# Step by step at the helix and strand face of bL12

A glutamate stands out on this face of the target: an acid with lysines and an arginine for neighbours. It offers a binder a negative charge to pair with, while leucines, valines and alanines nearby offer greasy surface. The target is the large ribosomal subunit protein bL12 from Streptomyces antibioticus, part of the ribosomal stalk that helps recruit translation factors. The binder is an antibody Fv with a heavy and a light chain. Structures and binding effects here are all computed from models; no experiment has tested them.

Target sequence: MALTQDELLAEFEGMTLIQLSEFVKAFEEKFDVTAAAAAPVVVAGGAAGGAAAEAEEEKDEFDVILTGAGDKKIQVIKVVRELTSLGLKEAKDLVDGTPKPVLEKVNKEAADKAAEALKGAGASVEVK

Starting design: VH: QVQLVQSGAEVQKPGASVKVSCKASGYIFTDRIINWVRQATGQGLEWMGWMVPKYDITGYAQKFQGRVTLTRNTSISTAYMELTSLRSEDTAVYYCATPRPLDYEPLTTLHYWGQGTLVTVSS VL: DIQLTQSPSSLSASVGDSVTITCRASQGIGKDLAWYQQRPGKVPEVLIYAASNLESGVPSRFSGSGSGTDFTLTISSLQPEDVATYYCQKHKLNRYTFGQGTRLEIK

Predicted starting complex, target first:
């Protein structure tokens, strides 16, 4: 049974600025996200917005590294071509020469989508 | 034969938004990334961002983060660039461009360009 | 990101001259550099990729050289149709940067 949004907000209203800041940090850590990209949630007293802003400095740029092609090399090559626009030979050479970057300096969402596409084709992928 | 055909010129007021389309033909739209580049009159080329049509993956140059949105409709092989909160400095020709595969490991150049779309921002 | 600085910003030369345009990267980029030509009223076209490789259909009077941070484009025996603005560009994966351009005119 999940709490409603209103019930969650009521709990946050009872928190000090320091407590809320610590919660936001724990939330970001648990879900591997950063609140810096989202608009601050305004609560009574406005405390959450300020605390979230100070939690900045989490990694916001990622590289997508292909570490292995697995058993479905042809499918991995196809996904690499779709992500990079490489020709068939260049994409095959990238896949054969792992570990290799496929995308560089992308945000978390882009990195996760690319990694999911590559893993769905059977690849081993590292986001770092 | 690869072609990128863009929508027509636009005139907008400061604070408005503009959406430029780029219709691709001569290749499978979802096979290649598409880039957006602008050029103010008498000025240099400025990269804005890129999009992977197959997976709806986008990335933006830092200067345009928060103001530019890249989308696509794969059923009609069309990419879109929307720029919001327009200023007079946004007056430029906007291009879509796509790379041609090269023999070299993940090196891409912008080989095919749309004809350009002039966006004029004036009060 | 990496900045590319071209020199000169503009130049004027005569038909038959040899001209050199330079591009300097703010940090090393290996050979991940392309040169583009943009003729007046036209879209940019690739001349050189990977620092020194001539694109198919480009006249052999164009050549590129360099690696790391310092790159050059050379036009030997300048022709009237070479009136254009020339751009260098870093091309590696999904990140692109253009130089500010060099305008070439014929006297």

Numbering runs sequentially along each chain. The glutamate is target Glu82, on a helix with Lys78, Arg81 and Leu83. A second helix brings Ala110, Lys113 and Ala114, and a strand runs from Pro101 to Val106. The starting design is the first running best.

## Step 1: heavy isoleucine 57 to phenylalanine, leucine 102 to valine, aspartate 103 to asparagine

Predicted binding affinity following heavy isoleucine 57 to phenylalanine, leucine 102 to valine and aspartate 103 to asparagine turns out much lower. In CDR-H2, Ile57 rests against target Ala110, Lys113 and Ala114; Phe57 gives up Ala110 for Leu83 as the pose shifts. Positions 102 and 103, in CDR-H3, have no lasting target contact before or after. Elsewhere, heavy Tyr55 loses Ala117. The bulkier ring may fit poorly beside the small alanines, though the changes are not separated. The running best stays.

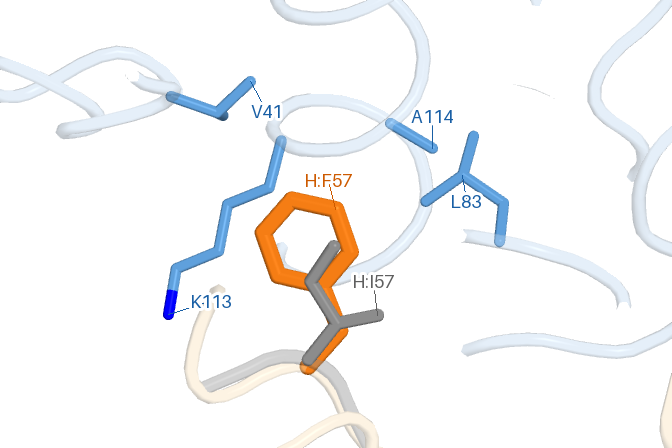
Heavy isoleucine 57 to phenylalanine near target Val41, Leu83, Lys113 and Ala114, with the old binder laid onto the new pose; old side chain gray, new one orange, target residues blue. The close-ups each come from a single predicted structure, whose polar contacts are dashed; a bond that most other predictions lack is treated as absent in the text.

## Step 2: heavy tyrosine 55 to phenylalanine, proline 101 to glutamine, tyrosine 104 to phenylalanine

Consequence of heavy tyrosine 55 to phenylalanine, proline 101 to glutamine and tyrosine 104 to phenylalanine: binding is predicted to be preserved. Tyr55, in CDR-H2, hydrogen-bonds to target Glu82 and touches Val79, Leu83 and Ala117. Phe55 loses Glu82 but keeps the other three, so the retained aromatic ring may be what matters more. In CDR-H3, Gln101 gains contact with Arg81, while position 104 stays free of the target. With no gain, the running best is unchanged.

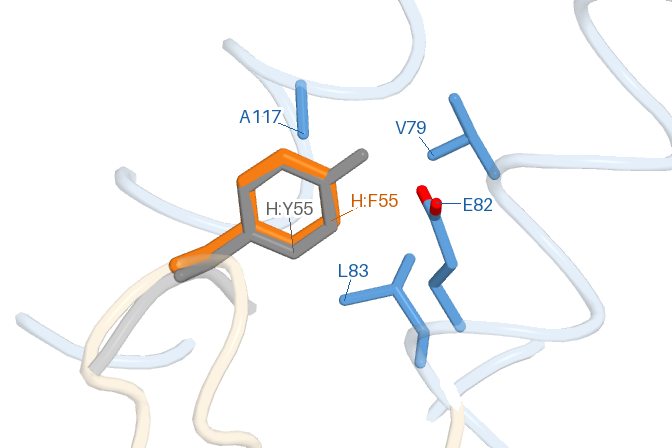
Heavy tyrosine 55 to phenylalanine, with target Val79, Glu82, Leu83 and Ala117.

## Step 3: heavy lysine 54 to arginine, tyrosine 55 to aspartate, isoleucine 57 to asparagine

Introducing heavy lysine 54 to arginine, tyrosine 55 to aspartate and isoleucine 57 to asparagine into the binder is predicted to lower its affinity for the target greatly. All three sit in CDR-H2. Lys54 forms a salt bridge with target Glu82, despite having Lys78 close by; Tyr55 also bonds to Glu82, and Ile57 covers Ala110, Lys113 and Ala114. The new side chains cannot be placed reliably, so their contacts go unread. Asp55 would bring a negative charge towards Glu82, a plausible source of repulsion, but blame cannot be divided. The running best stays.

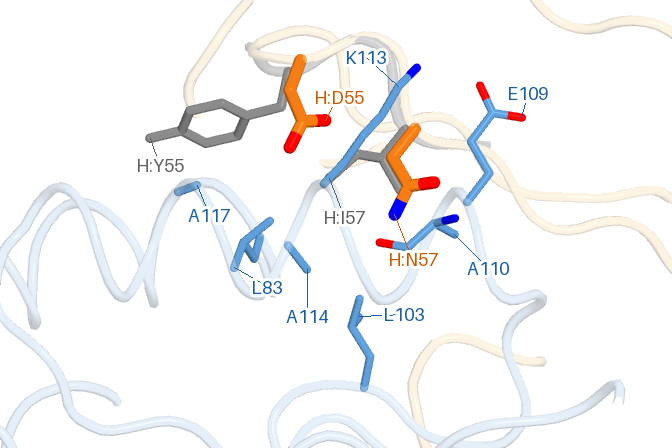
Heavy tyrosine 55 to aspartate and isoleucine 57 to asparagine, laid onto the earlier pose, with target Leu83, Leu103, Glu109, Ala110, Lys113, Ala114 and Ala117.

## Step 4: heavy aspartate 56 to glycine, isoleucine 57 to phenylalanine, tyrosine 104 to histidine

Tagged heavy aspartate 56 to glycine, isoleucine 57 to phenylalanine and tyrosine 104 to histidine; the binder is now predicted to bind the target much less readily. In CDR-H2, the backbone of Asp56 hydrogen-bonds to target Lys113, beside Ile57 on its alanine patch. Tyr104, in CDR-H3, has no steady contact. The altered residues again lack a trustworthy placement. Glycine removes a negative charge near Lys113, which may hurt, but Phe57 is present too. The running best stays.

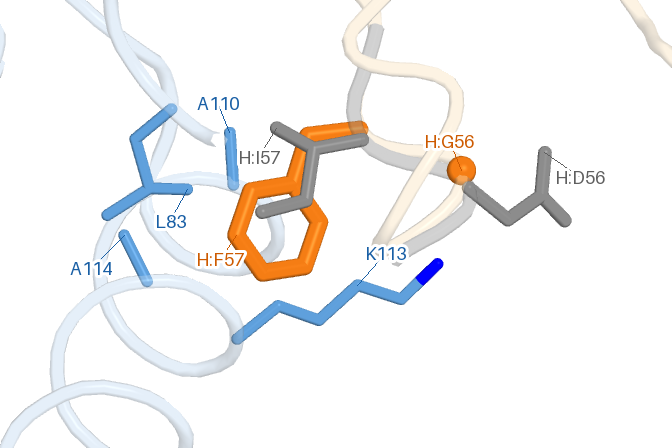
Heavy aspartate 56 to glycine and isoleucine 57 to phenylalanine, laid onto the earlier pose, with target Leu83, Ala110, Lys113 and Ala114.

## Step 5: heavy threonine 58 to alanine, tyrosine 104 to aspartate, threonine 108 to asparagine

Note re heavy threonine 58 to alanine, tyrosine 104 to aspartate and threonine 108 to asparagine: the set is predicted to improve affinity for the target. In CDR-H2, position 58 grazes target Ala110 before and after. In CDR-H3, position 104 stays clear of the target, while residue 108 goes from brushing Thr84 and Leu86 to resting on Ser85. On the light chain, the Asn94 side chain moves its hydrogen bond from the backbone of Glu104 to that of Leu83, and Arg95 gains one to the backbone of Lys105. These new polar bonds may help, but no single change earns the credit. All three are carried forward in a new running best.

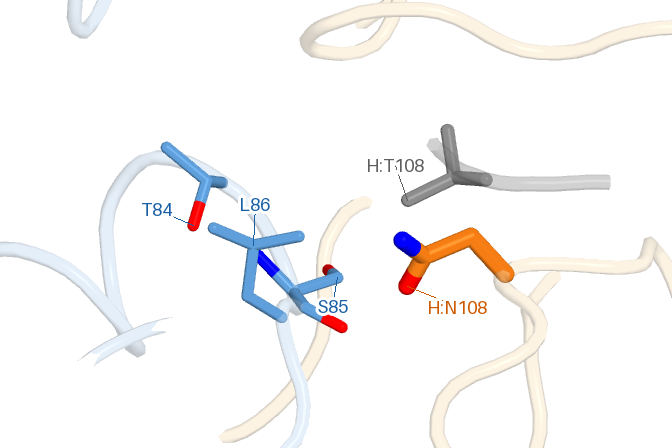
Heavy threonine 108 to asparagine, with target Thr84, Ser85 and Leu86.

## Step 6: heavy asparagine 108 to tyrosine

It seems that heavy asparagine 108 to tyrosine, when placed in the running best, is predicted to be inconsequential for binding. This CDR-H3 residue swaps target Ser85 for Leu86. Light Asn94 regains Leu103 but loses Thr84 and its bond to the backbone of Leu83. Tyrosine's larger, partly greasy side chain suits Leu86, which may offset those losses. Asn108 stays in the running best.

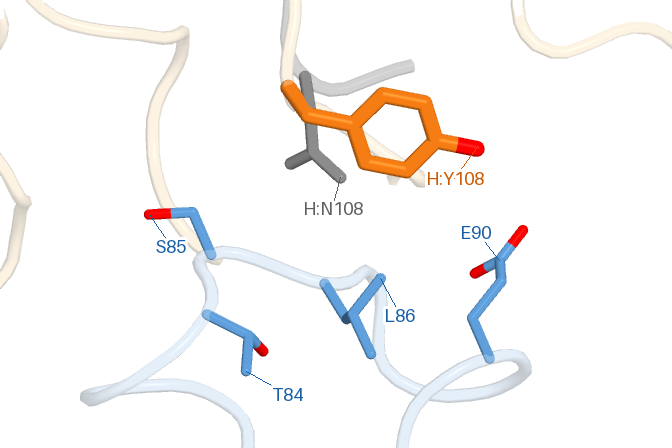
Heavy asparagine 108 to tyrosine, with target Thr84, Ser85, Leu86 and Glu90.

## Step 7: heavy tyrosine 55 to tryptophan, leucine 102 to phenylalanine, aspartate 103 to glutamate

Predicted binding affinity following heavy tyrosine 55 to tryptophan, leucine 102 to phenylalanine and aspartate 103 to glutamate turns out about unchanged. In CDR-H2, Trp55 loses the hydrogen bond to target Glu82, yet still touches Glu82, Leu83 and Ala117 and adds Val79. In CDR-H3, residue 102 keeps its contact and backbone hydrogen bond to Arg81, and residue 103 still only grazes Arg81. Each change keeps the general character of its side chain, which fits the flat result. The running best stays.

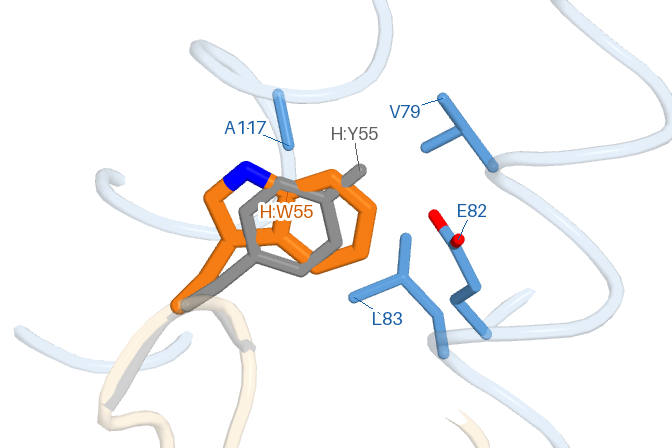
Heavy tyrosine 55 to tryptophan, with the old binder laid onto the new pose and target Val79, Glu82, Leu83 and Ala117.

## Step 8: light arginine 95 to leucine

Consequence of light arginine 95 to leucine: binding is predicted to be about preserved. In CDR-L3, Arg95 lies along target Lys105 and hydrogen-bonds to its backbone; Leu95 merely brushes Glu104 and Lys105. Light Asn94 returns to Leu103 and the backbone of Glu104. Removing one positive charge from beside another may compensate for the lost bond. The running best keeps Arg95.

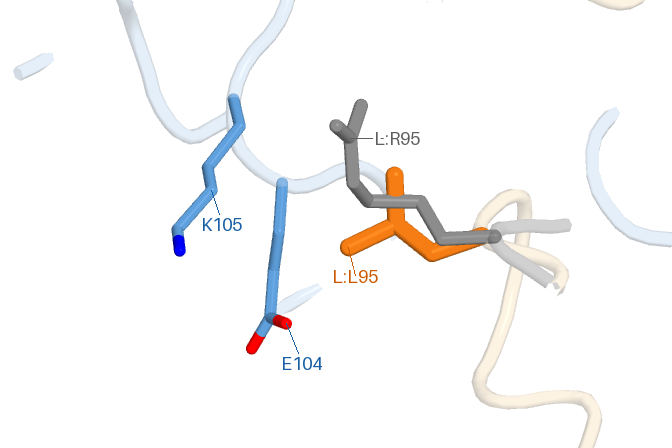
Light arginine 95 to leucine, with target Glu104 and Lys105.

## Step 9: heavy proline 106 to arginine, asparagine 108 to glycine, light asparagine 94 to leucine

Introducing heavy proline 106 to arginine, heavy asparagine 108 to glycine and light asparagine 94 to leucine into the binder is predicted to lower its affinity for the target greatly. In CDR-H3, Pro106 gives up a slight touch on target Gly87, and Gly108 loses Ser85. In CDR-L3, Leu94 keeps Thr84 but not the hydrogen bond to the backbone of Leu83, which its nonpolar side chain cannot make. That loss may contribute, but the set leaves shares unknown. The running best stays.

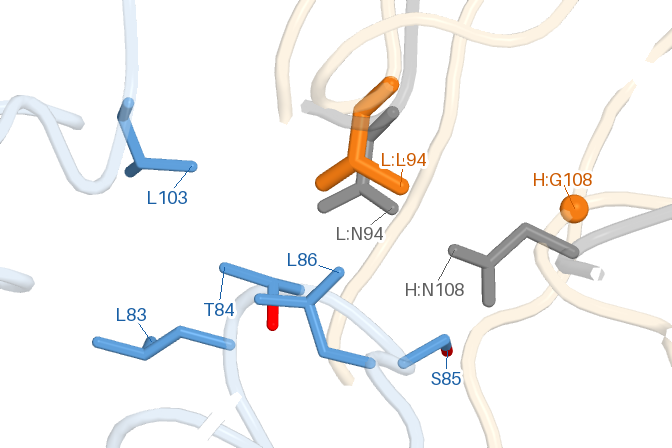
Light asparagine 94 to leucine and heavy asparagine 108 to glycine, with target Leu83, Thr84, Ser85, Leu86 and Leu103.

## Step 10: light asparagine 94 to isoleucine

Tagged light asparagine 94 to isoleucine; the binder is now predicted to bind the target less readily. Ile94 loses target Thr84 and the hydrogen bond to the backbone of Leu83, keeping only a faint touch on Leu103. Its neighbour Leu93 shifts to Leu86, leaving Pro101 and Glu104. This change stands alone, so the predicted loss belongs to it, probably because isoleucine's side chain cannot hydrogen-bond. The running best keeps Asn94.

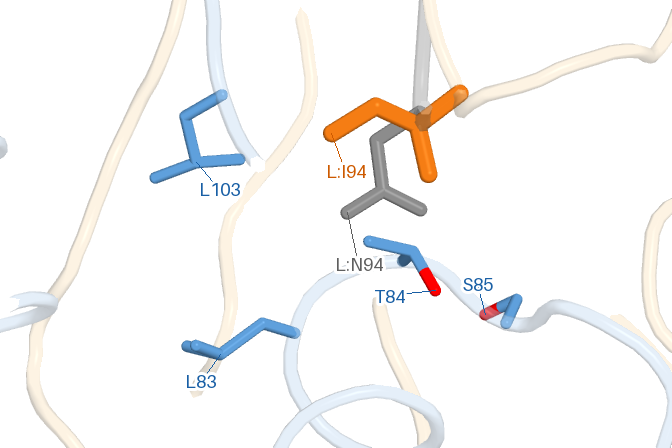
Light asparagine 94 to isoleucine, with the old binder laid onto the new pose and target Leu83, Thr84, Ser85 and Leu103.

## Step 11: light lysine 92 to tyrosine

Note re light lysine 92 to tyrosine: this is predicted to improve affinity for the target. In CDR-L3, Lys92 forms a salt bridge with target Glu104; Tyr92 only skims Pro101 and Glu104, and Arg95 loses its hydrogen bond to the backbone of Lys105. The visible contacts therefore do not explain the gain, although the change is made alone. Tyr92 is carried forward in a new running best.

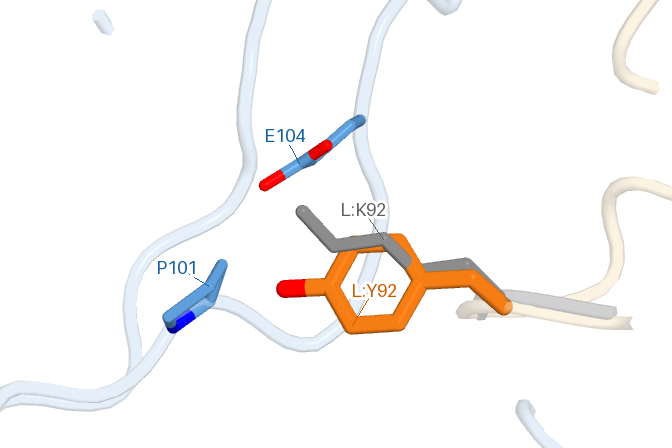
Light lysine 92 to tyrosine, with target Pro101 and Glu104.

## Step 12: heavy aspartate 103 to leucine

It seems that heavy aspartate 103 to leucine, when placed in the running best, is predicted to be inconsequential for binding. This CDR-H3 residue grazes target Arg81 before and after. An acid could in principle pair with arginine, but so slight a contact probably carries little weight. The running best keeps Asp103.

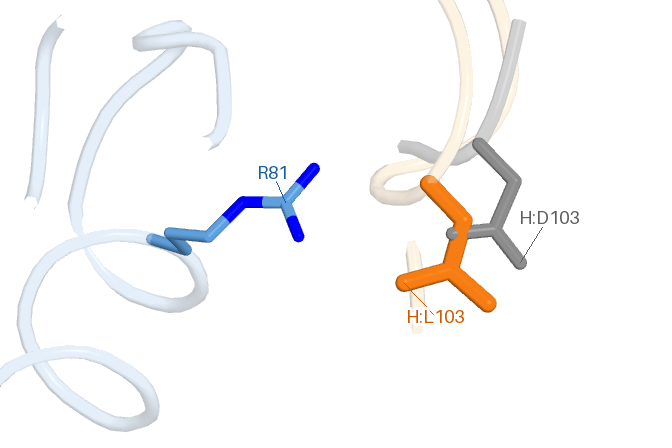
Heavy aspartate 103 to leucine, with target Arg81.

## Step 13: heavy tyrosine 55 to serine, glycine 59 to asparagine, leucine 107 to aspartate

Predicted binding affinity following heavy tyrosine 55 to serine, glycine 59 to asparagine and leucine 107 to aspartate turns out much lower. In CDR-H2, Ser55 loses target Glu82, Leu83 and Ala117, barely meeting Lys113. Asn59 gains hydrogen bonds to the backbones of Lys105 and Asn107. In CDR-H3, Asp107 loses Leu86 and only skims Ser85. Small or charged side chains may be poor substitutes for the greasy surface given up here, and Asn59's new bonds do not rescue the set. The running best stays.

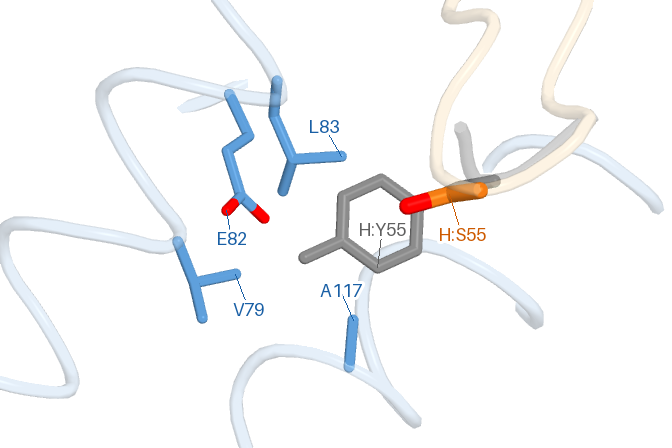
Heavy tyrosine 55 to serine, with target Val79, Glu82, Leu83 and Ala117.

## Step 14: heavy leucine 107 to proline, asparagine 108 to threonine, light tyrosine 92 to lysine

Consequence of heavy leucine 107 to proline, heavy asparagine 108 to threonine and light tyrosine 92 to lysine: binding is predicted to be weakened. In CDR-H3, Pro107 leaves target Ser85 and Leu86 for a faint touch on Glu90, while Thr108 picks up both. In CDR-L3, Lys92 makes no steady contact, not even its earlier salt bridge. Losing leucine's greasy contact may matter, but restoring Lys92 may matter as well. The running best stays.

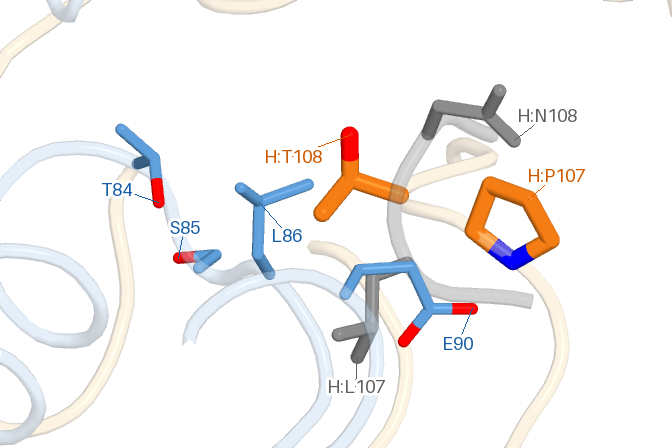
Heavy leucine 107 to proline and asparagine 108 to threonine, with the old binder laid onto the new pose and target Thr84, Ser85, Leu86 and Glu90.

## The overall best

The design from step 11 finishes as the overall best, predicted to bind far better than the starting design. It carries heavy Ala58, Asp104 and Asn108, and light Tyr92.

Final design: VH: QVQLVQSGAEVQKPGASVKVSCKASGYIFTDRIINWVRQATGQGLEWMGWMVPKYDIAGYAQKFQGRVTLTRNTSISTAYMELTSLRSEDTAVYYCATPRPLDDEPLNTLHYWGQGTLVTVSS VL: DIQLTQSPSSLSASVGDSVTITCRASQGIGKDLAWYQQRPGKVPEVLIYAASNLESGVPSRFSGSGSGTDFTLTISSLQPEDVATYYCQKHYLNRYTFGQGTRLEIK

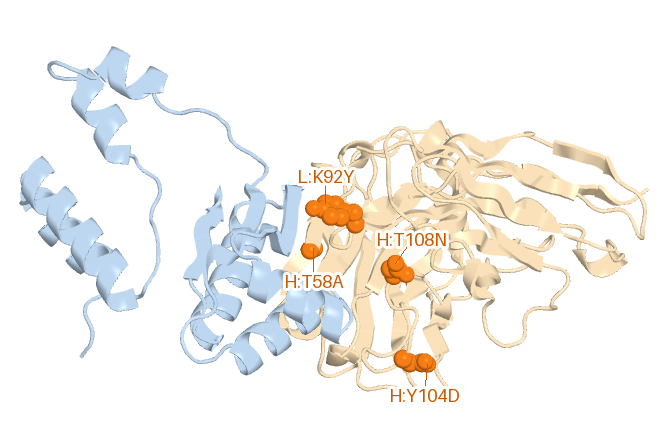
The whole final complex, target pale blue and binder pale orange, with the side chains that differ from the start as orange spheres.

## What this target wants from a binder

The predictions favor a heavy chain that answers both the charge and the grease of the helices. Lys54 pairs with target Glu82. Position 55 favors an aromatic residue over Leu83 and Ala117: phenylalanine and tryptophan hold level in their sets, whereas aspartate and serine appear in sets with large losses. Ile57 suits the patch of Ala110, Lys113 and Ala114, and every set replacing it falls far, though none tests it alone. Asp56 belongs near Lys113, with the same caution.

In CDR-H3, a greasy Leu107 against Ser85 and Leu86 looks worth keeping, since both sets that alter it lose ground. Position 108 accepts asparagine or tyrosine, and position 103 tolerates leucine.

On the light chain, position 94 favors asparagine, whose side chain can hydrogen-bond to the target's backbone; isoleucine alone weakens predicted binding. Position 92 favors tyrosine over lysine, for reasons the contacts leave open, and Arg95 appears replaceable. The changes to avoid are an acid facing Glu82, a small residue in place of the aromatic at heavy 55, and a purely greasy side chain at light 94.